The target was thioredoxin 1 from Pseudomonadota.

Target sequence: MAEIISLGTDNFSRVVNHGLDEAVIYFFASWCRPCRTMRPVFDELVLRGLPSGVSFGIVDIGQAPTIAQTYGIRSVPSVGIFRQGKLLAVVPGEVSIDEVLSRVQRALGPQFL

Starting nanobody (VHH), numbered sequentially along the chain: QVKLQESGGGLVQPGGSLRLSCASSVPNVGVHQYGWYRQAPGKQRELVAGIQTQRHNAYADSVKGRFTISRDDAKNTVFLQMNSLTTEDTAVYYCNAMWRKNEYQWFYWGQGTQVTVSS

The two are predicted to dock like this:
Amino acid sequence: MAEIISLGTDNFSRVVNHGLDEAVIYFFASWCRPCRTMRPVFDELVLRGLPSGVSFGIVDIGQAPTIAQTYGIRSVPSVGIFRQGKLLAVVPGEVSIDEVLSRVQRALGPQFL
Amino acid sequence: QVKLQESGGGLVQPGGSLRLSCASSVPNVGVHQYGWYRQAPGKQRELVAGIQTQRHNAYADSVKGRFTISRDDAKNTVFLQMNSLTTEDTAVYYCNAMWRKNEYQWFYWGQGTQVTVSS
């Protein structure tokens, strides 16, 4: 079972900025109804998994606002797709699991499907 | 562009009270929720209180019974009434607004206001 990493300013770089690894990060706020609706979709993405080397994490933008600011994440919920510390794509809002998978495939390329 | 301005911070003795205000540059009726967060030196920012309507609000356990969040939509303002203050309440307090535009929840922060509780 893939593990979801709780990310903040103290560990974000280790997951996202080090090495050649890819990461799929869920940005949310704790007092946010659309975020609670989208969370099961993100959880299903994690449960289905992706090719090895992809890490999954969550960022509470209220606890770590500078992370969202650094990458220009201005709305929640959002799913960010990262490679080598670079944000490749953002999937904003409440979307289906199929839409998230499609956007991940588009951003990371076909070798990750 | 949404701008938030906090006021009402300051120095207060333990057991005292303060009322924080957050003025919004957009009408409150357009804002889906406000939150008050705080950040003490060396700590992560934490949610203190949130409000969608007067009937839909939430508080951190550490402030329940002592703090009250409210909103005055005629004045485009949200308030945090802080009673029975202790030194553990010393922090910079930030106003946050989340509003729906184009089916997304957009968020904005104020600059913060310092609250210092000391003898």
């Amino acid at each position: 079972m893939a593990e979801i990493i709780s990310l903040g300013t103290d560990n974000f770089s280790r997951v996202v900025n080090h090495g050649l690894d890819e990461a799929v990060i869920y940005f949310f706020a704790s007092w946010c109804r659309p975020c609670r609706t989208m969370r099961p979709v993100f959880d299903e993405l994690v449960l289905r998994g992706l090719p090895s080397g992809v890490s999954f994490g969550i960022v509470d933008i209220g606890q770590a606002p500078t992370i969202a600011q650094t990458y220009g994440i201005r709305s929640v919920p959002s799913v960010g797709i990262f490679r080598q510390g670079k944000l490749l794509a953002v999937v904003p809002g409440e979307v289906s699991i199929d839409e998230v998978l499609s956007r991940v495939q588009r951003a990371l390329g076909p070798q990750f499907l | 562009q949404v701008k938030l301005q906090e006021s009402g911070g300051g120095l207060v003795q333990p057991g005292g009270s303060l009322r924080l205000s957050c003025a919004s540059s957009v009408p409150n009726v357009g804002v889906h929720q406000y939150g008050w967060y705080r950040q003490a030196p060396g700590k992560q920012r934490e949610l203190v209180a949130g409000i969608q309507t007067q009937r839909h609000n939430a508080y951190a356990d550490s402030v329940k019974g002592r703090f009250t969040i409210s909103r005055d939509d005629a004045k485009n303002t949200v308030f945090l009434q802080m009673n029975s203050l202790t030194t553990e309440d010393t922090a910079v307090y930030y106003c946050n607004a989340m509003w729906r535009k184009n089916e997304y929840q957009w968020f904005y922060w104020g600059q913060g206001t310092q609250v210092t509780v000391s003898s």

All structures and binding outcomes described here were computed, and none was measured in an experiment.

## Variant 1: p.Gln105Val and p.Phe107His

Two replacements in the nanobody's CDR3 loop, p.Gln105Val and p.Phe107His, ranked worse than the starting design. That design stayed as the template, the best sequence so far, on which each new variant was built. Gln105 had packed against target Pro34 and Val76, and Phe107 against target Ile61 and the stretch from Ile73 to Val76. Their backbones had hydrogen-bonded to target Val76 and Arg74, respectively. The variant had no reliable pose, though a polar histidine may have suited that largely hydrophobic patch poorly.

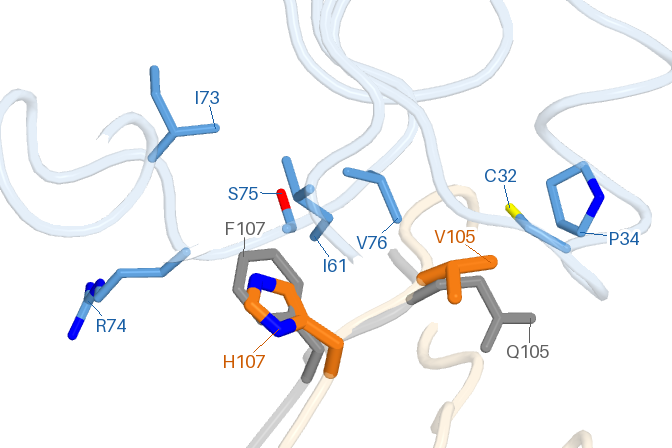
p.Phe107His and p.Gln105Val near target Pro34, Ile61 and Ile73 to Val76, with old side chains gray, new ones orange and target residues blue. The close-ups each come from a single predicted structure, whose polar contacts are dashed; only those that persist from model to model count as bonds in the text.

## Variant 2: p.Gln33Ala, p.Gln105Asp and p.Phe107Pro

Combining p.Gln33Ala in CDR1 with p.Gln105Asp and p.Phe107Pro was predicted to diminish binding, and the complex could not be modelled with confidence. In the template, Gln33 lay against target Trp31 and hydrogen-bonded to its backbone, which an alanine side chain cannot do. Proline lacks a backbone NH, so it may also have disturbed the pairing with target Arg74.

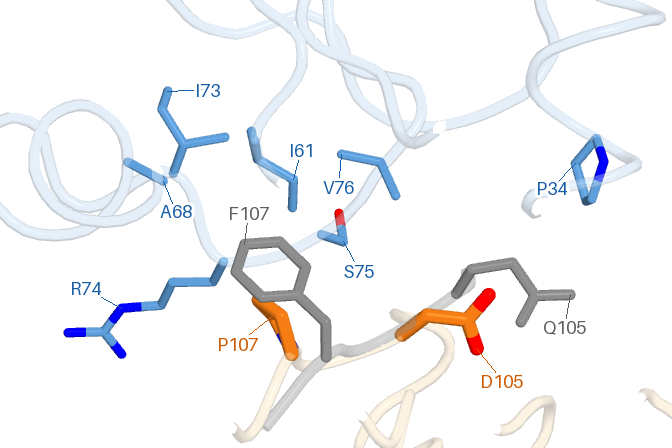
p.Phe107Pro and p.Gln105Asp beside target Pro34, Ile61, Ala68 and Ile73 to Val76.

## Variant 3: p.Gln105Asp

On its own, p.Gln105Asp scored above the template and was carried forward. Aspartate kept the backbone hydrogen bond to target Val76 but gave up glutamine's packing on target Pro34 and Val76, so the contacts did not explain the gain. The result did suggest that variant 2 had suffered from its other replacements.

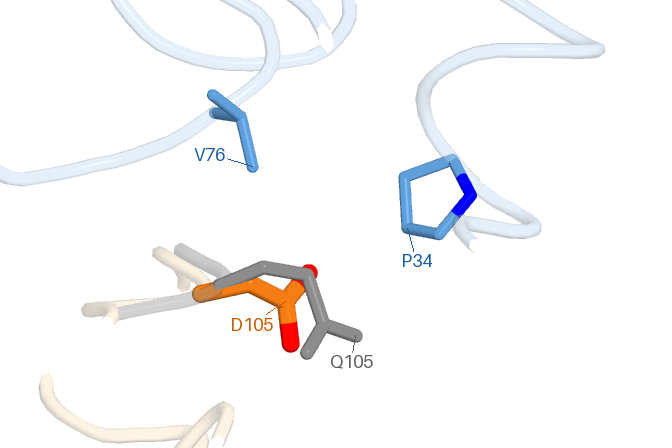
p.Gln105Asp next to target Pro34 and Val76.

## Variant 4: p.Gln33Leu and p.Tyr104His

With p.Gln33Leu in CDR1 and p.Tyr104His in CDR3, the design ranked about level with the template, and neither was kept. The nanobody adopted a different pose. Leu33 still rested on target Trp31, without glutamine's hydrogen bond. Tyr104 had covered target Pro92 and Gly93, whereas His104 only grazed target Arg74.

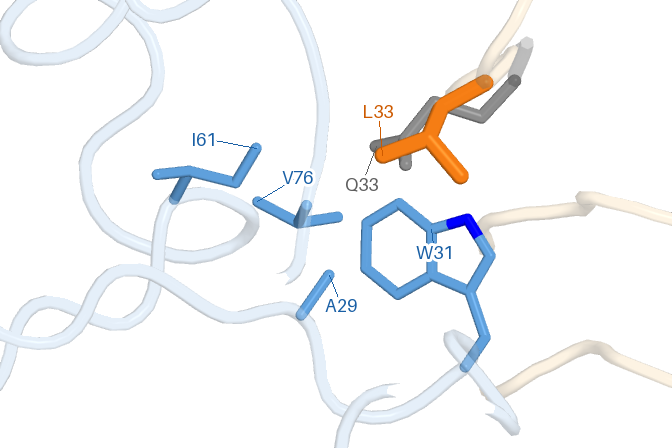
p.Gln33Leu near target Ala29, Trp31, Ile61 and Val76, with the old binder laid onto the new pose.

## Variant 5: p.Gln33Phe, p.Glu103Arg and p.Tyr104Met

The trio of p.Gln33Phe, p.Glu103Arg and p.Tyr104Met outperformed the template in silico and took its place. Phe33 lost the hydrogen bond but set an aromatic ring against target Trp31. In CDR3, Glu103 had made no lasting contact, while Arg103 brushed target Pro34 and Glu94, bringing a positive charge near an acidic residue. Met104 held on to target Pro92 and Gly93 and added Ser75.

Nearby, the binder's Met98 moved from target Val76 to Trp31, its Arg100 reached target Pro34, and its Asp105 met target Cys32. Aromatic packing and charge matching were both plausible contributors, but no single replacement could be credited.

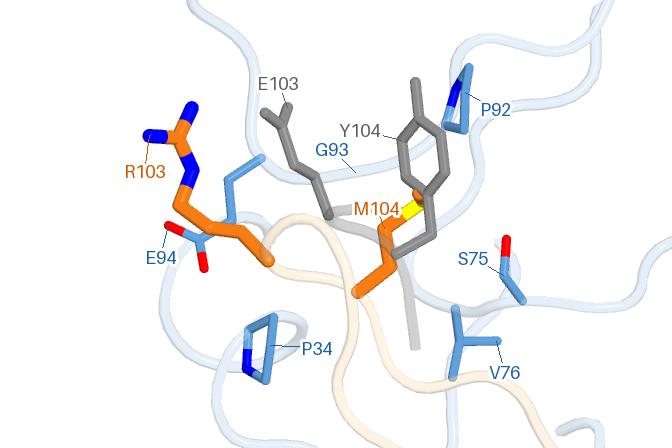
p.Tyr104Met and p.Glu103Arg among target Pro34, Ser75, Val76 and Pro92 to Glu94.

## Variant 6: p.Trp106Val

The CDR3 replacement p.Trp106Val left predicted binding essentially unchanged and was not adopted. Tryptophan had lain across target Arg74 and Ser75, which the smaller valine scarcely reached. The binder's Met98 picked up a contact with target Cys32, perhaps offsetting that loss.

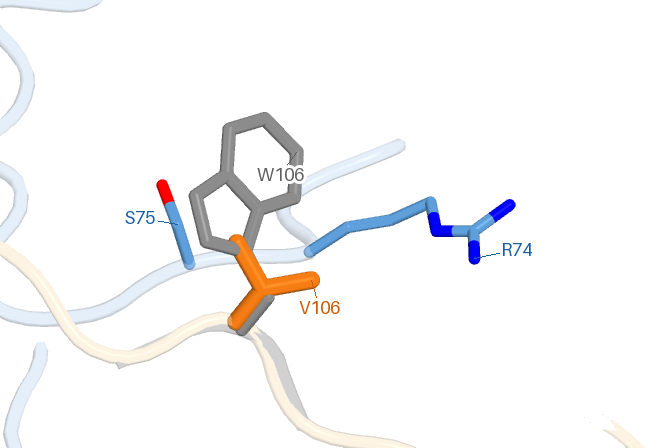
p.Trp106Val beside target Arg74 and Ser75.

## Variant 7: p.Phe33Pro and p.Asp105His

A variant carrying p.Phe33Pro and p.Asp105His was predicted to bind worse than the template. Pro33 had no stable contact where phenylalanine had met target Trp31. His105 preserved aspartate's contacts with target Cys32 and Val76 and added Pro34, which the binder's Arg100 let go. Framework Gln44 gained target Gln63. Losing the ring against Trp31 was a likely cost, although the two replacements were not separated.

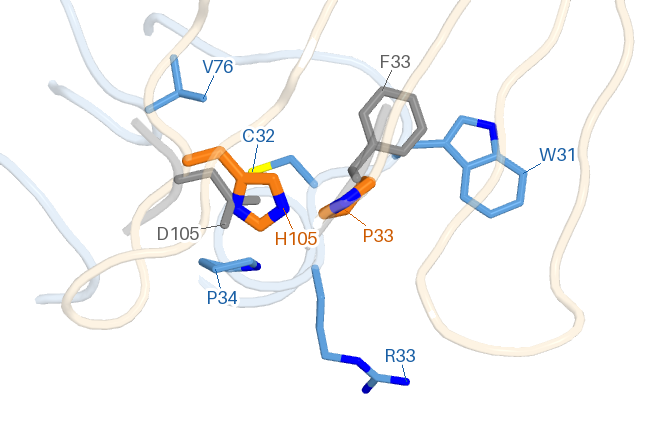
p.Asp105His and p.Phe33Pro with target Trp31 to Pro34 and Val76.

## Variant 8: p.Met98Pro

Near the start of CDR3, p.Met98Pro scored far below the template. Methionine had leaned on target Trp31, and with proline no dependable pose emerged. Proline's short, rigid ring may have both removed that packing and distorted the base of the loop.

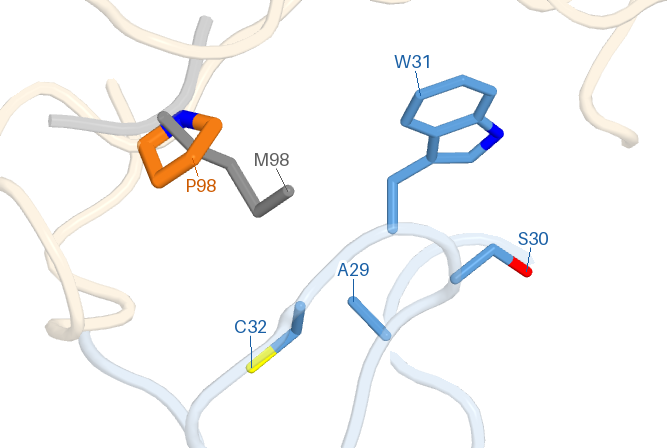
p.Met98Pro near target Ala29 to Cys32, with the variant laid onto the earlier design's pose.

## Variant 9: p.His56Asp and p.Phe107Ile

Together, p.His56Asp in CDR2 and p.Phe107Ile in CDR3 were predicted to boost binding, and both entered the template. His56 had skimmed target Trp31, and Asp56 also came lightly against target Arg33, hinting at a favorable charge interaction. Ile107 retained the packing on target Ile61 and Val76 and the backbone bond to Arg74, while shedding phenylalanine's packing on target Ala68, Arg74 and Ser75. Either replacement could have driven the gain.

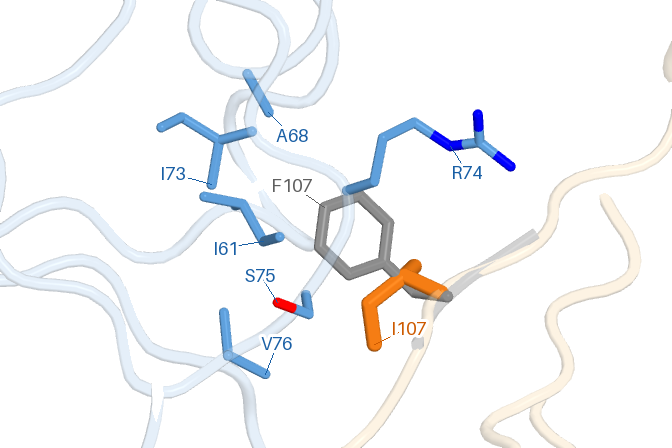
p.Phe107Ile among target Ile61, Ala68 and Ile73 to Val76.

## Variant 10: p.Thr53Asp

Also in CDR2, p.Thr53Asp ranked worse than the template. Neither threonine nor aspartate touched the target consistently, so the contacts offered no explanation.

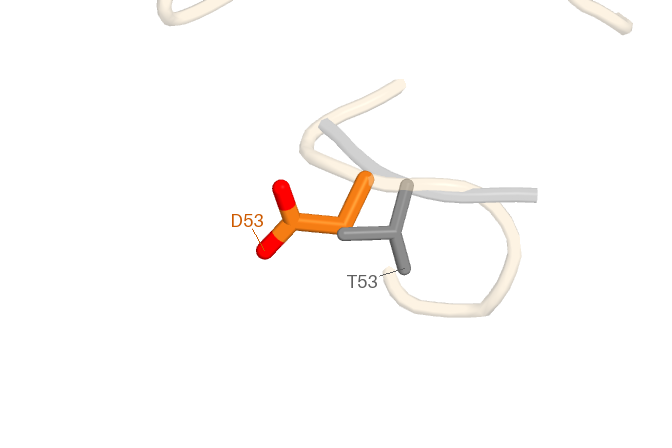
p.Thr53Asp, with no target residue close enough to be drawn.

## Variant 11: p.Asp56Tyr

The p.Asp56Tyr variant underperformed the template by a wide margin in silico. Aspartate's faint contacts with target Trp31 and Arg33 vanished, and framework Arg45 lost target Gln63. So large a drop from such light contact suggested that the negative charge had mattered, since attraction to an arginine does not require tight packing.

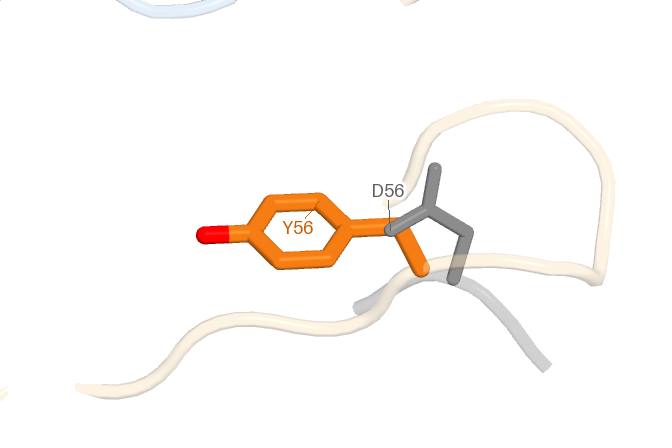
p.Asp56Tyr, with the old binder laid onto the new pose and no target residue near enough to draw.

## Variant 12: p.Trp106Val

Tried on the updated template, p.Trp106Val scored below it. As in variant 6, packing on target Arg74 and Ser75 dwindled to a light touch, but this time no new contact appeared elsewhere. The cost of a replacement apparently depended on the sequence around it.

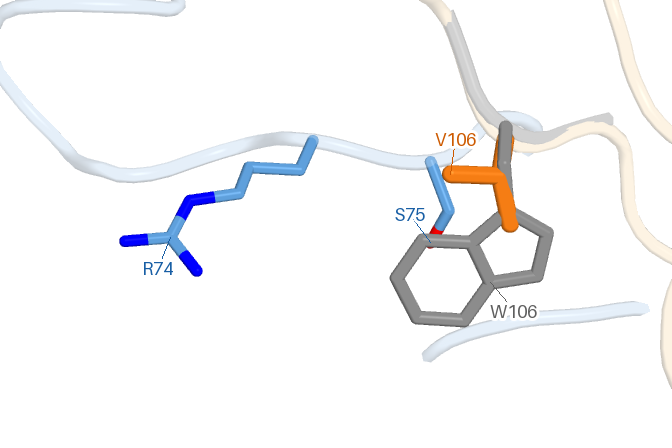
p.Trp106Val with target Arg74 and Ser75.

## Variant 13: p.Phe33Ile

In CDR1, p.Phe33Ile was predicted to bind far worse than the template. Isoleucine still met target Trp31, and framework Leu47 joined it there, so no lost contact accounted for the drop. A flat ring may simply have fitted the tryptophan better than a branched aliphatic side chain did.

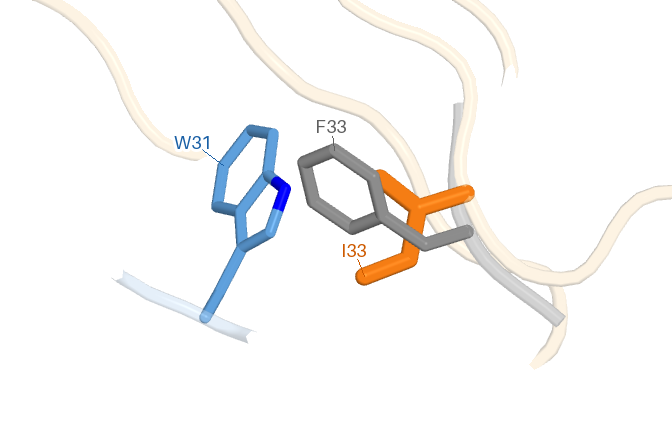
p.Phe33Ile against target Trp31.

## Variant 14: p.Arg100Ile and p.Tyr108Leu

The CDR3 pair p.Arg100Ile and p.Tyr108Leu ranked far worse than the template and gave no trustworthy pose. Arg100 had rested on target Pro34. Tyr108 had no persistent target contact, though it might have supported the loop. The damage could not be assigned to either from this variant alone.

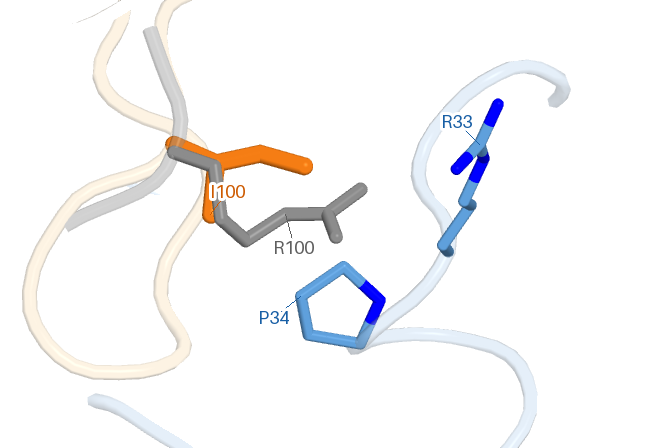
p.Arg100Ile near target Arg33 and Pro34.

## Variant 15: p.Arg100Gln

The single replacement p.Arg100Gln was predicted to diminish binding sharply relative to the template. Glutamine hardly reached target Pro34, and contacts changed elsewhere. The binder's Tyr37 traded packing on target Gly62 for a hydrogen bond to its backbone and packing on Pro65, and its Gln44 met target Thr9. Its Arg45 and Ala58 lost target Gln63 and Trp31, respectively. Arginine's length or charge seemed important, which would also fit variant 14.

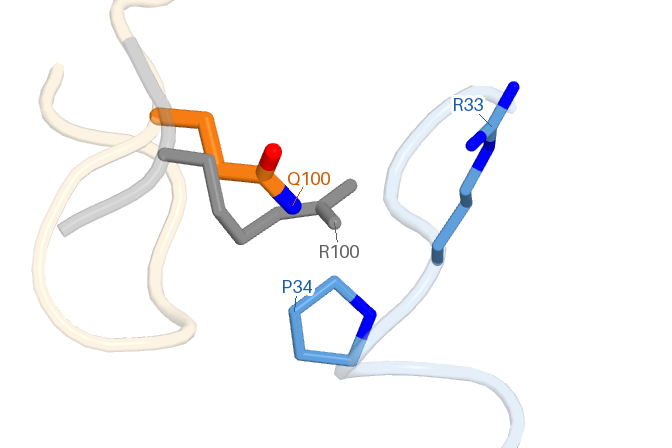
p.Arg100Gln beside target Arg33 and Pro34.

## Variant 16: p.Met98Tyr

With p.Met98Tyr, the design ranked better and became the template. Methionine had packed only on target Trp31, while tyrosine spanned target Ala29, Trp31, Ile61 and Val76, probably filling this hydrophobic surface more fully. The pose shifted too. Framework Tyr37 swapped packing on target Gly62 for a hydrogen bond to its backbone and contact with Pro65, and framework Leu47 reached target Trp31. The binder's Arg45 and Ala58 released target Gln63 and Trp31. Most of these secondary changes had also appeared in variant 15, making the new ring the likelier source of the gain.

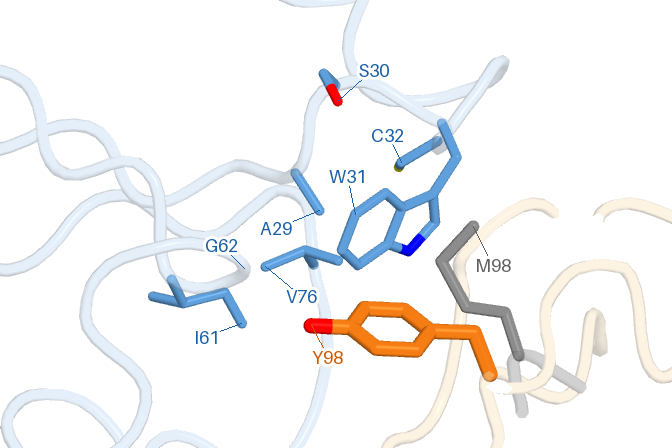
p.Met98Tyr among target Ala29 to Cys32, Ile61, Gly62 and Val76.

## Variant 17: p.Trp106Val and p.Ile107Phe

Pairing p.Trp106Val with p.Ile107Phe gave a design that underperformed the template in silico. Trp106 had packed on target Ser75, whereas valine only brushed it and Arg74. Phe107 kept isoleucine's contacts and added target Ile73, and the binder's Arg103 gained a backbone hydrogen bond with target Glu94. Those additions did not yield a better design. Losing tryptophan was a plausible cause given variant 12, but phenylalanine could have contributed.

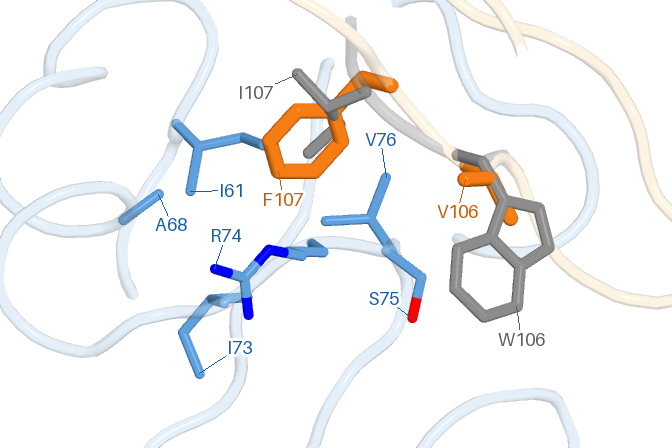
p.Ile107Phe and p.Trp106Val with target Ile61, Ala68 and Ile73 to Val76.

## The final design

Variant 16 was the best overall, ranking far better than the start, with a confidently predicted interface. It carried p.Gln33Phe, p.His56Asp, p.Met98Tyr, p.Glu103Arg, p.Tyr104Met, p.Gln105Asp and p.Phe107Ile.

Final sequence: QVKLQESGGGLVQPGGSLRLSCASSVPNVGVHFYGWYRQAPGKQRELVAGIQTQRDNAYADSVKGRFTISRDDAKNTVFLQMNSLTTEDTAVYYCNAYWRKNRMDWIYWGQGTQVTVSS

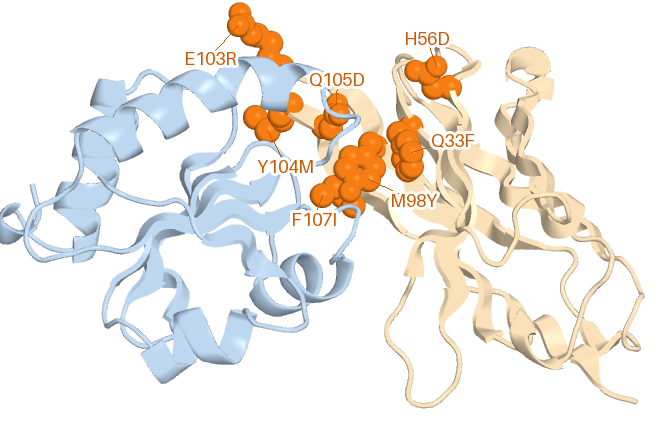
The whole final complex, with the target pale blue, the binder pale orange and side chains that differ from the start as orange spheres.

## What the predictions favored

The predictions favored aromatic rings around target Trp31: phenylalanine at binder position 33, and tyrosine at 98, where it also reached target Ala29, Ile61 and Val76. The binder's Leu47 and Gln52 completed that cluster, while framework Tyr37, Arg45 and Trp109 gathered on target Pro65.

Along target Arg74 to Val76, the favored CDR3 made backbone hydrogen bonds through Asp105 and Ile107, with hydrophobic packing from Met104, Trp106 and Ile107. Charged residues sat around this core. Binder Arg100 lay on target Pro34, Arg103 formed a salt bridge with target Glu94, and aspartate was strongly preferred to tyrosine at binder position 56. Arg103, Met104 and Ile107 arrived alongside other replacements, so their individual value remained uncertain.

The predictions argued against proline at binder position 98, isoleucine at 33, aspartate at 53 and a shorter, neutral side chain at 100. Valine at 106 was neutral at best, and combinations placing proline at 33 or 107, or histidine at 105 or 107, all ranked worse.